Designing a nanobody against RNA polymerase subunit sigma-70

This site on RNA polymerase subunit sigma-70 from Eubacteriales is largely helical, with a few hydrophobic side chains set among many charged and polar ones. A binder has to cover the greasy surface without burying charges that have no partner.

Target sequence: MTREQLENYHDIIVRLKDLKTTIVTDSVKGSLDEYPYINHSVTLHGVRRDEKARQEVKLLEQEKDAIDGFIDGIEDVRVRNILDWKYRKGFGWNEIAAHSGRSISAEKEYSRRFFKRNLQK

Starting nanobody: QVQLQESGGGLVQAGGSLRLSCAASGYTFGLGYMGWYRQAPGKEREFVAAITFLGSTAYADSVKGRFTISRDNAKNTVYLQMNSLKPEDTAVYYCAAIDLRRGRYSEYWGQGTQVTVSS

Here is the predicted structure of the unmutated complex.
């Protein structure tokens, strides 16, 4: 699990919300309402919009669960809290420091040491 | 420009196997997925399988247990191993790549590769 992968968490949540709205709105339709456009006029003709959304929800829920499992599985409570605040709650370092009662530098360094140990293994 | 190139299609007897490849150029993985759709003549294009950057997978019910999606990040390539092929699997197989970062939705498609399963 990389820092870049953890940064995806918010986008996953936003996309899941959008997809679940699409499934409810399009539950009657089995046909594509509009073409996605690229320079070659490539289309998704014949793909049901609600079916596509359901498969994407399944993929993204697995991705979310992988991130949740990684963070929730961290034994070091201080690291777990920092990563939860930073990547799941979307806090800035100012907010993290305020919640932990430690400096921005201390929390950045502590989390950086965790990533270094886990990436080098 | 993002380009997707499928390969590995062909004619095979029922019960046989094929391995499809999709090589991507100009596509950088981040948040999203690559995968396979298929379309038989006169039918809607249907989802087959997809894989995310973290390796999460999804399969259509009709192919579960027979098809396996995998990827090689170093080669920027996705594979579809198709085992126990049936005549119903006959279709043009399309590779797709989806980018979802920053609320974006960008779709990229290959030209397709024909898979024909004879009885």
């Amino acid at each position: 699990m990389t820092r870049e992968q953890l940064e995806n968490y918010h986008d996953i949540i936003v996309r899941l919300k959008d997809l679940k709205t699409t499934i409810v709105t399009d539950s009657v339709k089995g046909s594509l309402d509009e073409y996605p456009y690229i320079n070659h006029s490539v289309t998704l003709h014949g793909v049901r919009r609600d079916e596509k959304a359901r498969q994407e929800v399944k993929l993204l829920e697995q991705e979310k669960d992988a991130i949740d499992g990684f963070i929730d599985g961290i034994e070091d409570v201080r690291v777990r809290n920092i990563l939860d605040w930073k990547y799941r709650k979307g806090f800035g370092w100012n907010e993290i420091a305020a919640h932990s009662g430690r400096s921005i530098s201390a929390e950045k360094e502590y989390s950086r040491r965790f990533f270094k140990r886990n990436l080098q293994k | 420009q993002v380009q997707l190139q499928e390969s590995g299609g062909g004619l095979v007897q029922a019960g046989g196997s094929l391995r499809l490849s999709c090589a991507a150029s100009g596509y950088t993985f981040g948040l999203g997925y690559m995968g396979w759709y298929r379309q038989a003549p006169g039918k809607e294009r249907e989802f087959v399988a997809a894989i995310t950057f973290l390796g999460s997978t999804a399969y259509a019910d009709s192919v579960k247990g027979r098809f396996t999606i995998s990827r090689d990040n170093a080669k920027n390539t996705v594979y579809l191993q198709m085992n126990s092929l049936k005549p119903e699997d006959t279709a043009v197989y399309y590779c797709a790549a989806i980018d979802l970062r920053r609320g974006r939705y960008s779709e990229y498609w290959g030209q397709g590769t024909q898979v024909t399963v004879s009885s």

All structures and binding effects here come from computation, not experiment. Numbering is sequential along each chain and follows no antibody scheme. Each variant is built on and compared with the current lead, initially the starting nanobody.

1. Are Y33F, A50V and L100V together a help or a hindrance? Result: a large predicted hindrance. In the lead, binder Tyr33 hydrogen-bonds to target Glu56, Ala50 rests on target Leu59, and Leu100 lies against target Arg15 and Leu60. Phenylalanine lacks the hydroxyl for that bond, which may matter, but the variant cannot be placed reliably on the target.

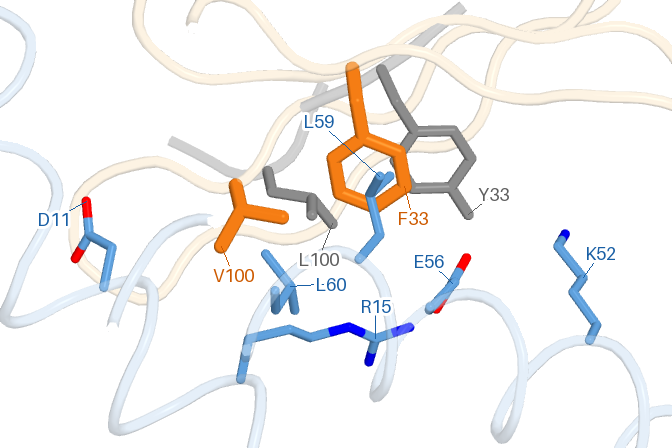
Y33F and L100V near target Arg15, Glu56 and Leu60, with old side chains gray, new ones orange and target residues blue. Here and below, any dashes link polar atoms that lie close in one sampled model; the discussion ignores those that don't recur across predictions.

2. Do F53A and A58L tend to improve or spoil predicted binding? Result: they improve predicted binding and are carried forward. In CDR2, Leu58 extends alanine's contact with target Leu59 to Gln55 and Lys58, plausibly burying more nonpolar surface. Ala53 gives up most of the packing on target Gln5, while the neighbouring Leu54 backbone gains a hydrogen bond to target Glu63.

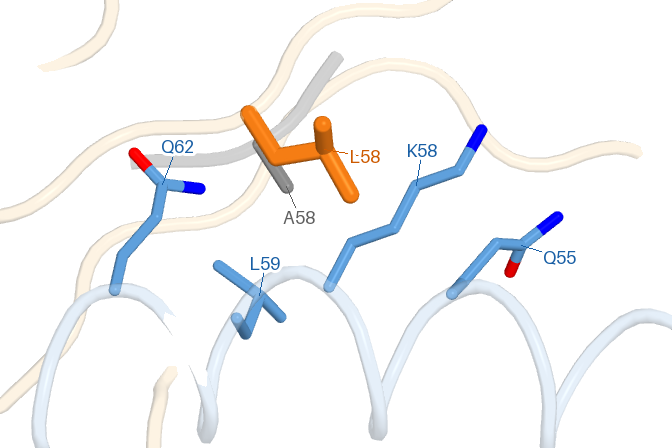
A58L with target Gln55, Lys58 and Leu59.

3. Could S56P and E107D boost predicted affinity? Result: yes, computed binding rises, and this becomes the current lead. Binder Pro56 keeps serine's contact with target Gln62 and may stiffen CDR2. In CDR3, Asp107 retains the salt bridge to target Lys52 and adds one to Arg15. The gains apparently outweigh its closeness to target Glu56 and binder Leu31's lost packing on target Asp11 and Ile12.

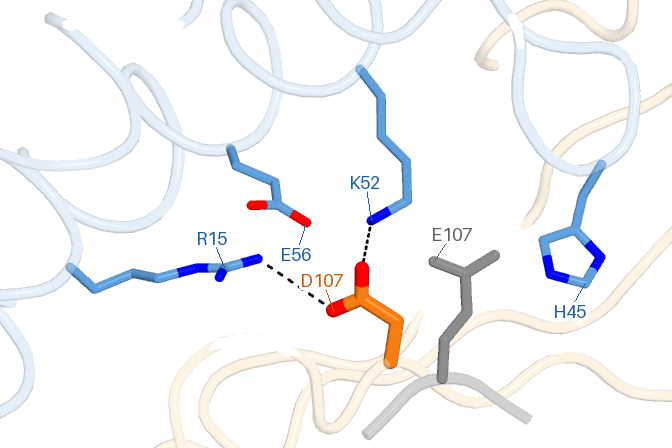
E107D with target Arg15, Lys52 and Glu56.

4. Is the G32L, L54S, I98L variant expected to bind less well than the current lead? Result: yes, weaker binding is predicted. In CDR1, Leu32 reaches target Asn8, Ile12 and Leu60, where glycine has no steady contact. However, binder Leu100 loses target Leu60, suggesting that the two binder leucines compete. Ser54 trades packing for hydrogen bonds to target Gln5 and Glu63, Leu98 only grazes target Glu56, and Asp107 loses its bridge to target Arg15.

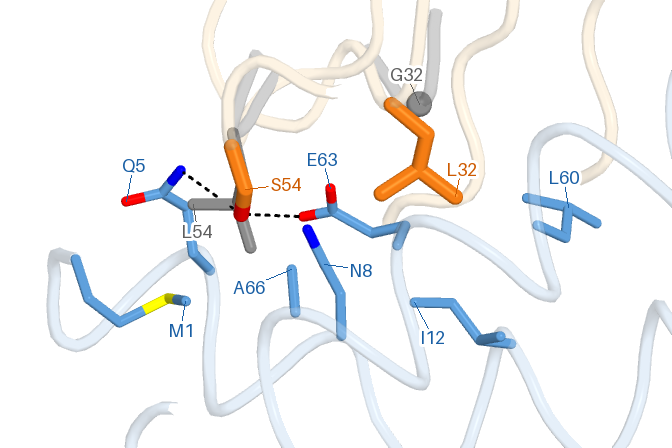
L54S and G32L with target Gln5, Ile12, Leu60 and Glu63.

5. Is the L58D, R104M variant predicted to improve on the current lead? Result: no, a step backward. Binder Asp58 forms a salt bridge with target Lys58 and a hydrogen bond to Gln55, but these may not repay the cost of stripping water from a carboxylate beside target Leu59. The binder's Thr57 backbone loses its bond to target Gln62, and Met104, like the arginine before it, makes little contact.

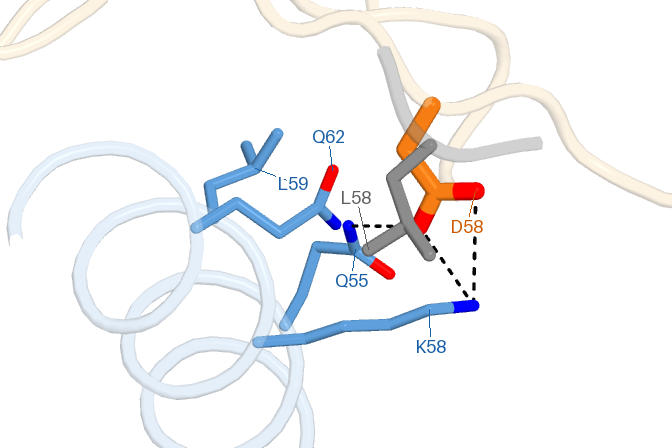
L58D with target Gln55, Lys58 and Leu59.

6. Judge G32R, Y33H, T52R and L58M: does modelled binding drop? Result: yes, predicted binding drops sharply. No dependable complex emerges. In the lead, binder Tyr33, Thr52 and Leu58 all touch target Leu59, and Thr52 hydrogen-bonds to target Glu63. A long, charged arginine could disrupt this cluster, though no single substitution can be blamed.

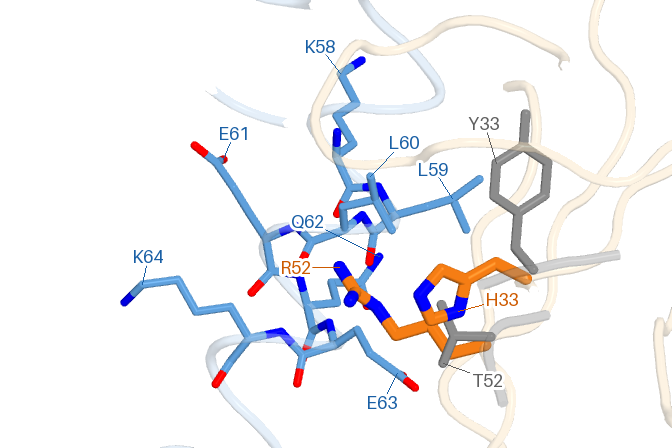
Y33H and T52R laid onto the earlier design's pose, near target Leu59 and Glu63.

7. What is your verdict on Y33V, T52R and A53L: help, hindrance or neither? Result: a severe hindrance in the model. The binding geometry is uncertain. Valine cannot reproduce binder Tyr33's hydrogen bonds to target Lys52 and Glu56, while Arg52 and Leu53 add bulk to CDR2 that may not fit beside target Glu63.

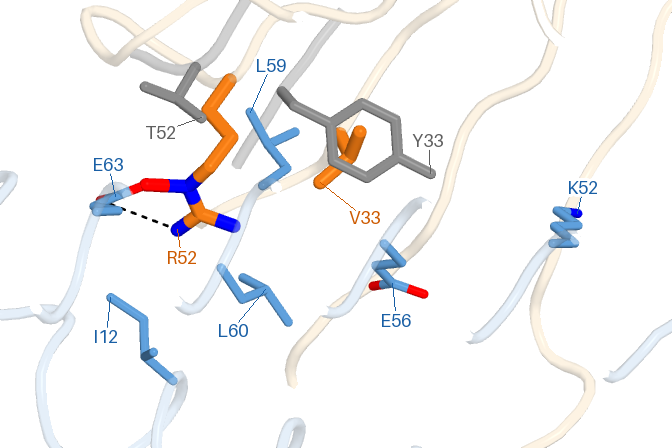
T52R and Y33V with target Glu56, Leu59 and Glu63.

8. Do L100R and R104S improve computed binding or spoil it? Result: they are predicted to spoil it badly. The lead's Leu100 covers target Ile12, Arg15 and Leu60, whereas its Arg104 has no steady partner. Placing a positive charge by that hydrophobic patch and target Arg15 is the likelier problem, although there is no trustworthy structure to confirm it.

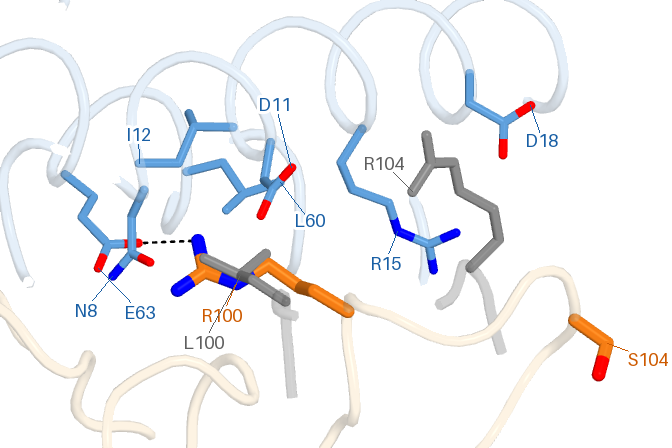
L100R and R104S with target Ile12, Arg15 and Leu60.

9. Could Y33K, T52Y, L100Y and D107V strengthen predicted binding? Result: no, expected binding falls greatly. Valine cannot keep binder Asp107's salt bridges, lysine removes the ring lying on target Leu59, and the new tyrosines need more room than Thr52 and Leu100. With the variant's placement unresolved, these remain possible causes.

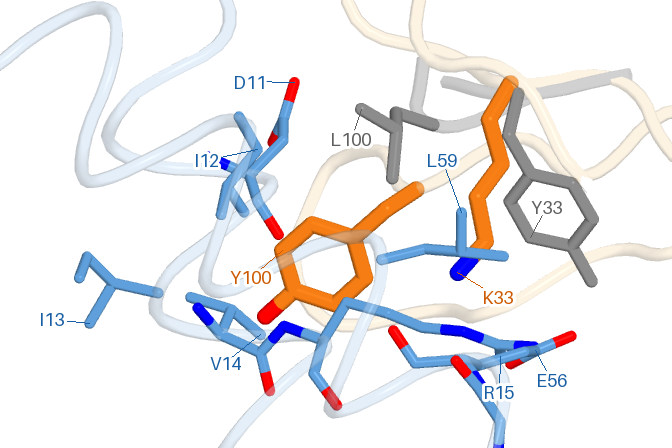
L100Y and Y33K laid onto the earlier design's pose, near target Ile12, Arg15 and Glu56.

10. Is the L54W, R104Y variant expected to bind less well? Result: yes, much weaker binding is predicted. Binder Leu54 fits against target Met1, Gln5, Glu63, Ala66 and Ile67. Tryptophan keeps only Gln5 and Glu63, perhaps because it is too bulky. Binder Tyr104 gains target Arg15, Leu19, Leu44 and Arg49, but binder Ala50 and Pro56 lose their packing, so new contacts on one side come with losses on the other.

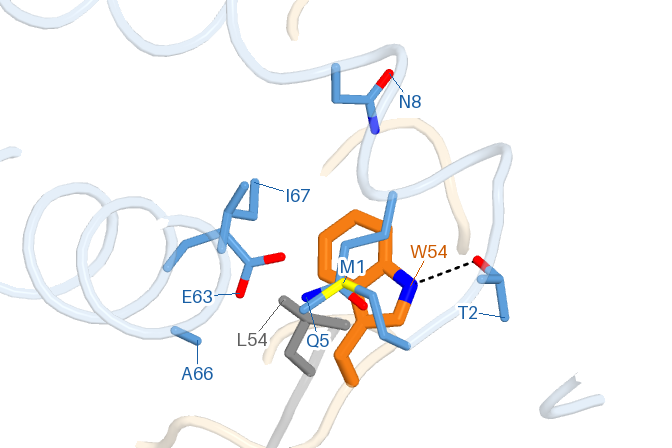
L54W with target Met1, Gln5, Glu63 and Ile67.

11. Are G30T, Y33M, R101H and R104L predicted to be an improvement? Result: no, a setback. Binder Met33 touches target Leu59 and Leu60 but lacks tyrosine's hydrogen bonds, a plausible cost. Elsewhere, the Thr30 backbone bonds to target Gln5, His101 bonds to target Asp11 where arginine reaches Asn8, and Leu104 gains target Arg15, Asp18 and Leu19.

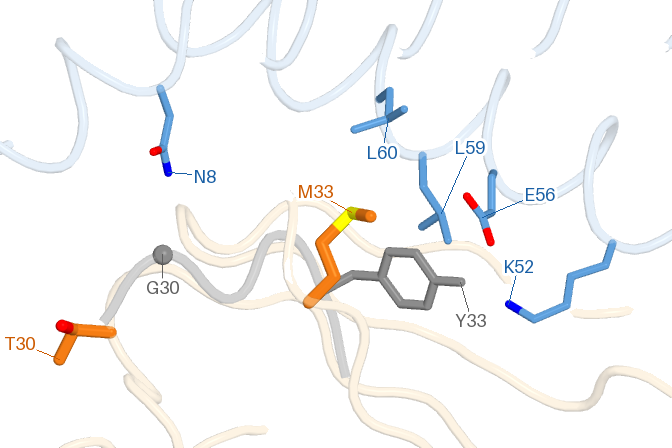
Y33M and G30T with target Asn8, Glu56 and Leu59.

12. Judge Y33M, A53V, L100V and R104S: does predicted binding fall? Result: yes, computed binding falls steeply. Binder Met33 again packs without hydrogen bonding. Val100 touches target Asp11 but withdraws from Ile12, Arg15 and Leu60, probably leaving that patch poorly covered. Binder positions 53 and 104 make little contact before or after.

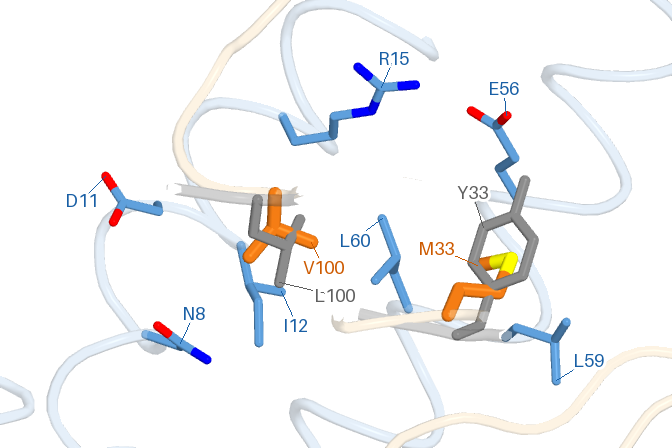
L100V and Y33M with target Asp11, Ile12, Glu56 and Leu60.

13. Are F29P, L54S, I98L and S106N a help, a hindrance or neither? Result: a predicted help, and all are carried forward. In CDR1, Pro29 packs on target Glu4, which phenylalanine only brushes, and its backbone bonds to target Asn8. Ser54 exchanges leucine's packing for a side-chain hydrogen bond to target Glu63. Leu98 loosens the contact with target Glu56, and Asn106 just reaches target Arg15. Variant 4 also contains L54S and I98L, so the accompanying substitutions appear to decide the outcome.

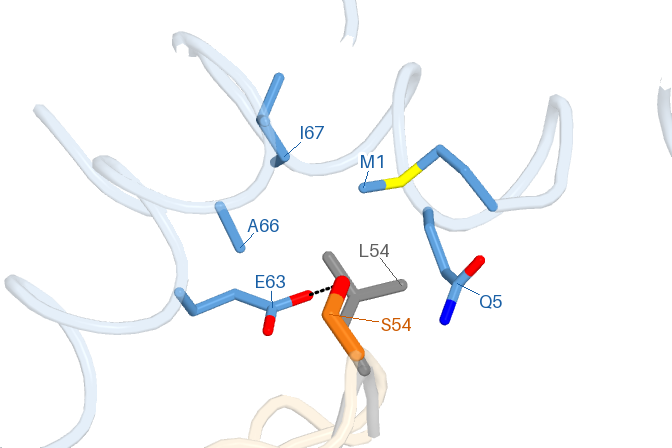
L54S with target Met1, Gln5 and Glu63.

14. Do G32L, D99Q and L100A tend to improve or spoil predicted binding? Result: they improve modelled binding, giving a new lead. Binder Leu32 takes over target Asn8, Ile12 and Leu60 from Leu100, while Ala100 keeps only target Asp11. Read alongside variant 4, this suggests that the patch has room for one leucine, from either loop. Binder Tyr105 gains packing and a hydrogen bond at target Asp11, and position 99 stays without a steady contact.

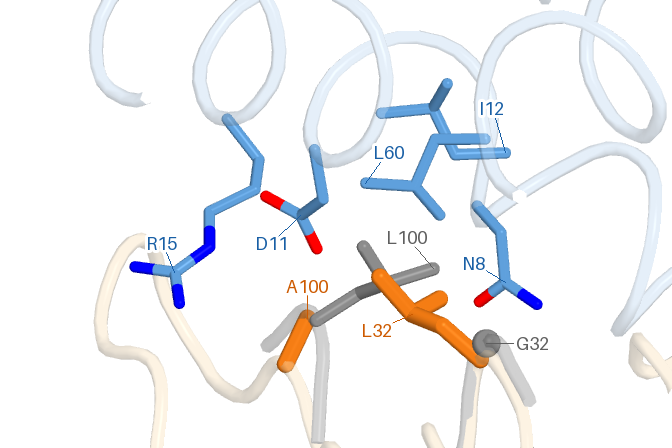
L100A and G32L with target Asn8, Asp11, Ile12 and Leu60.

15. Could A100H and Y105D boost computed affinity? Result: no, they reduce predicted affinity. Binder His100 hydrogen-bonds to target Asp11, but Leu32 loses target Ile12 and Leu60, possibly through renewed crowding. Asp105 forms a salt bridge with target Arg15 while giving up tyrosine's packing on target Asp11 and Val14 and its bonding to the target backbone.

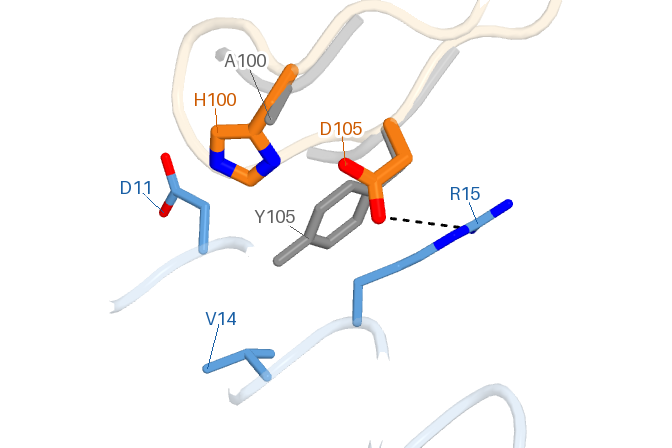
Y105D and A100H with target Asp11, Val14 and Arg15.

16. Is the G30L, A50K, L58V, L98I variant expected to bind less well? Result: yes, far poorer binding is predicted. The lead's Ala50 and Leu58 both sit on target Leu59, its Leu98 meets target Arg15, and its Gly30 hardly engages. Lysine at the small, nonpolar position 50 is a reasonable suspect, but the model yields no credible arrangement to inspect.

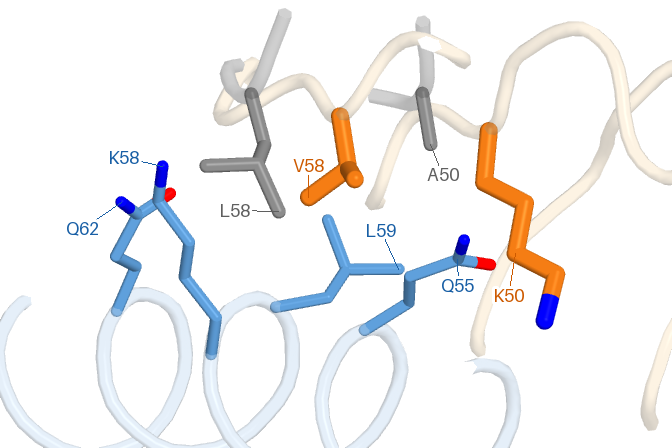
L58V and A50K with target Gln55, Lys58 and Leu59.

17. Is the Y33V, D107I variant predicted to beat the current lead? Result: no, a large step backward. Binder Val33 still touches target Leu59 but loses Glu56, and Ile107 lies against target Lys52 without aspartate's salt bridge. Nonpolar contact seems a poor replacement for pairing with these charged residues.

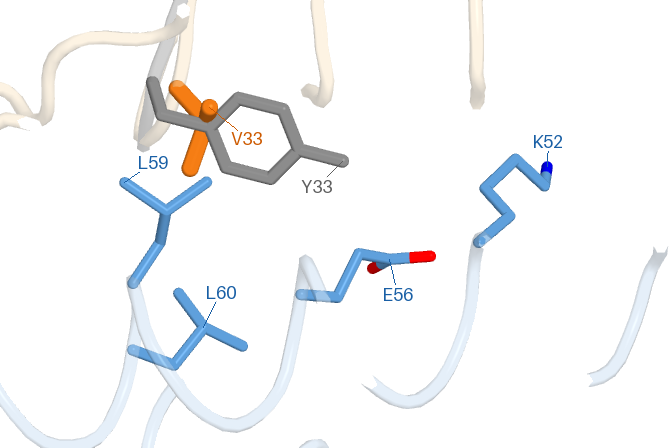
Y33V with target Lys52, Glu56 and Leu59.

Variant 14 is the best design overall, with a confidently modelled interface and far better predicted binding than the start. It carries F29P, G32L, F53A, L54S, S56P, A58L, I98L, D99Q, L100A, S106N and E107D.

Final sequence: QVQLQESGGGLVQAGGSLRLSCAASGYTPGLLYMGWYRQAPGKEREFVAAITASGPTLYADSVKGRFTISRDNAKNTVYLQMNSLKPEDTAVYYCAALQARRGRYNDYWGQGTQVTVSS

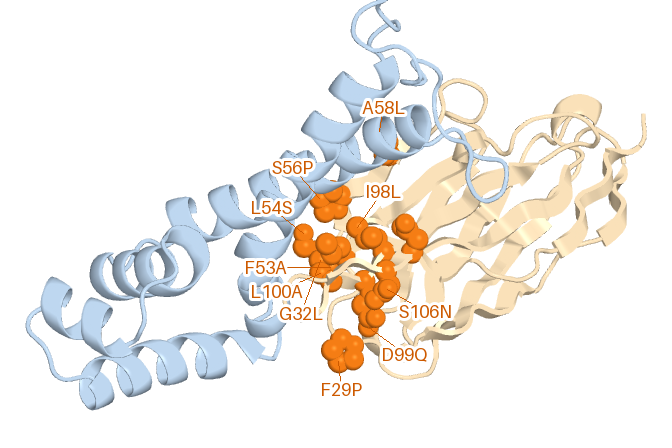
The final complex, with the target pale blue, the binder pale orange and side chains that differ from the start as orange spheres.

Because substitutions come in groups, preferences at single positions are inferences. The predictions favor covering target Leu59 with binder Tyr33, a small Ala50, Thr52 and a nonpolar Leu58. They also favor one leucine on target Ile12 and Leu60, best supplied by binder Leu32 with alanine at 100.

Around these patches, they favor polar pairing: binder Tyr33 with target Glu56, binder Thr52 and Ser54 with target Glu63, and an acidic residue at binder position 107 with target Lys52. Binder Tyr105 lies along target Asp11, Val14 and Arg15, while framework Tyr37, Arg45 and Trp109 hold the target loop around Val47.

The predictions argue against replacing binder Tyr33, since every variant that does so fares worse. They also disfavor long or bulky side chains at binder positions 50 and 52, tryptophan at 54, and large residues at both 32 and 100. A new salt bridge is no assurance of better predicted binding when it replaces a well-packed leucine or tyrosine.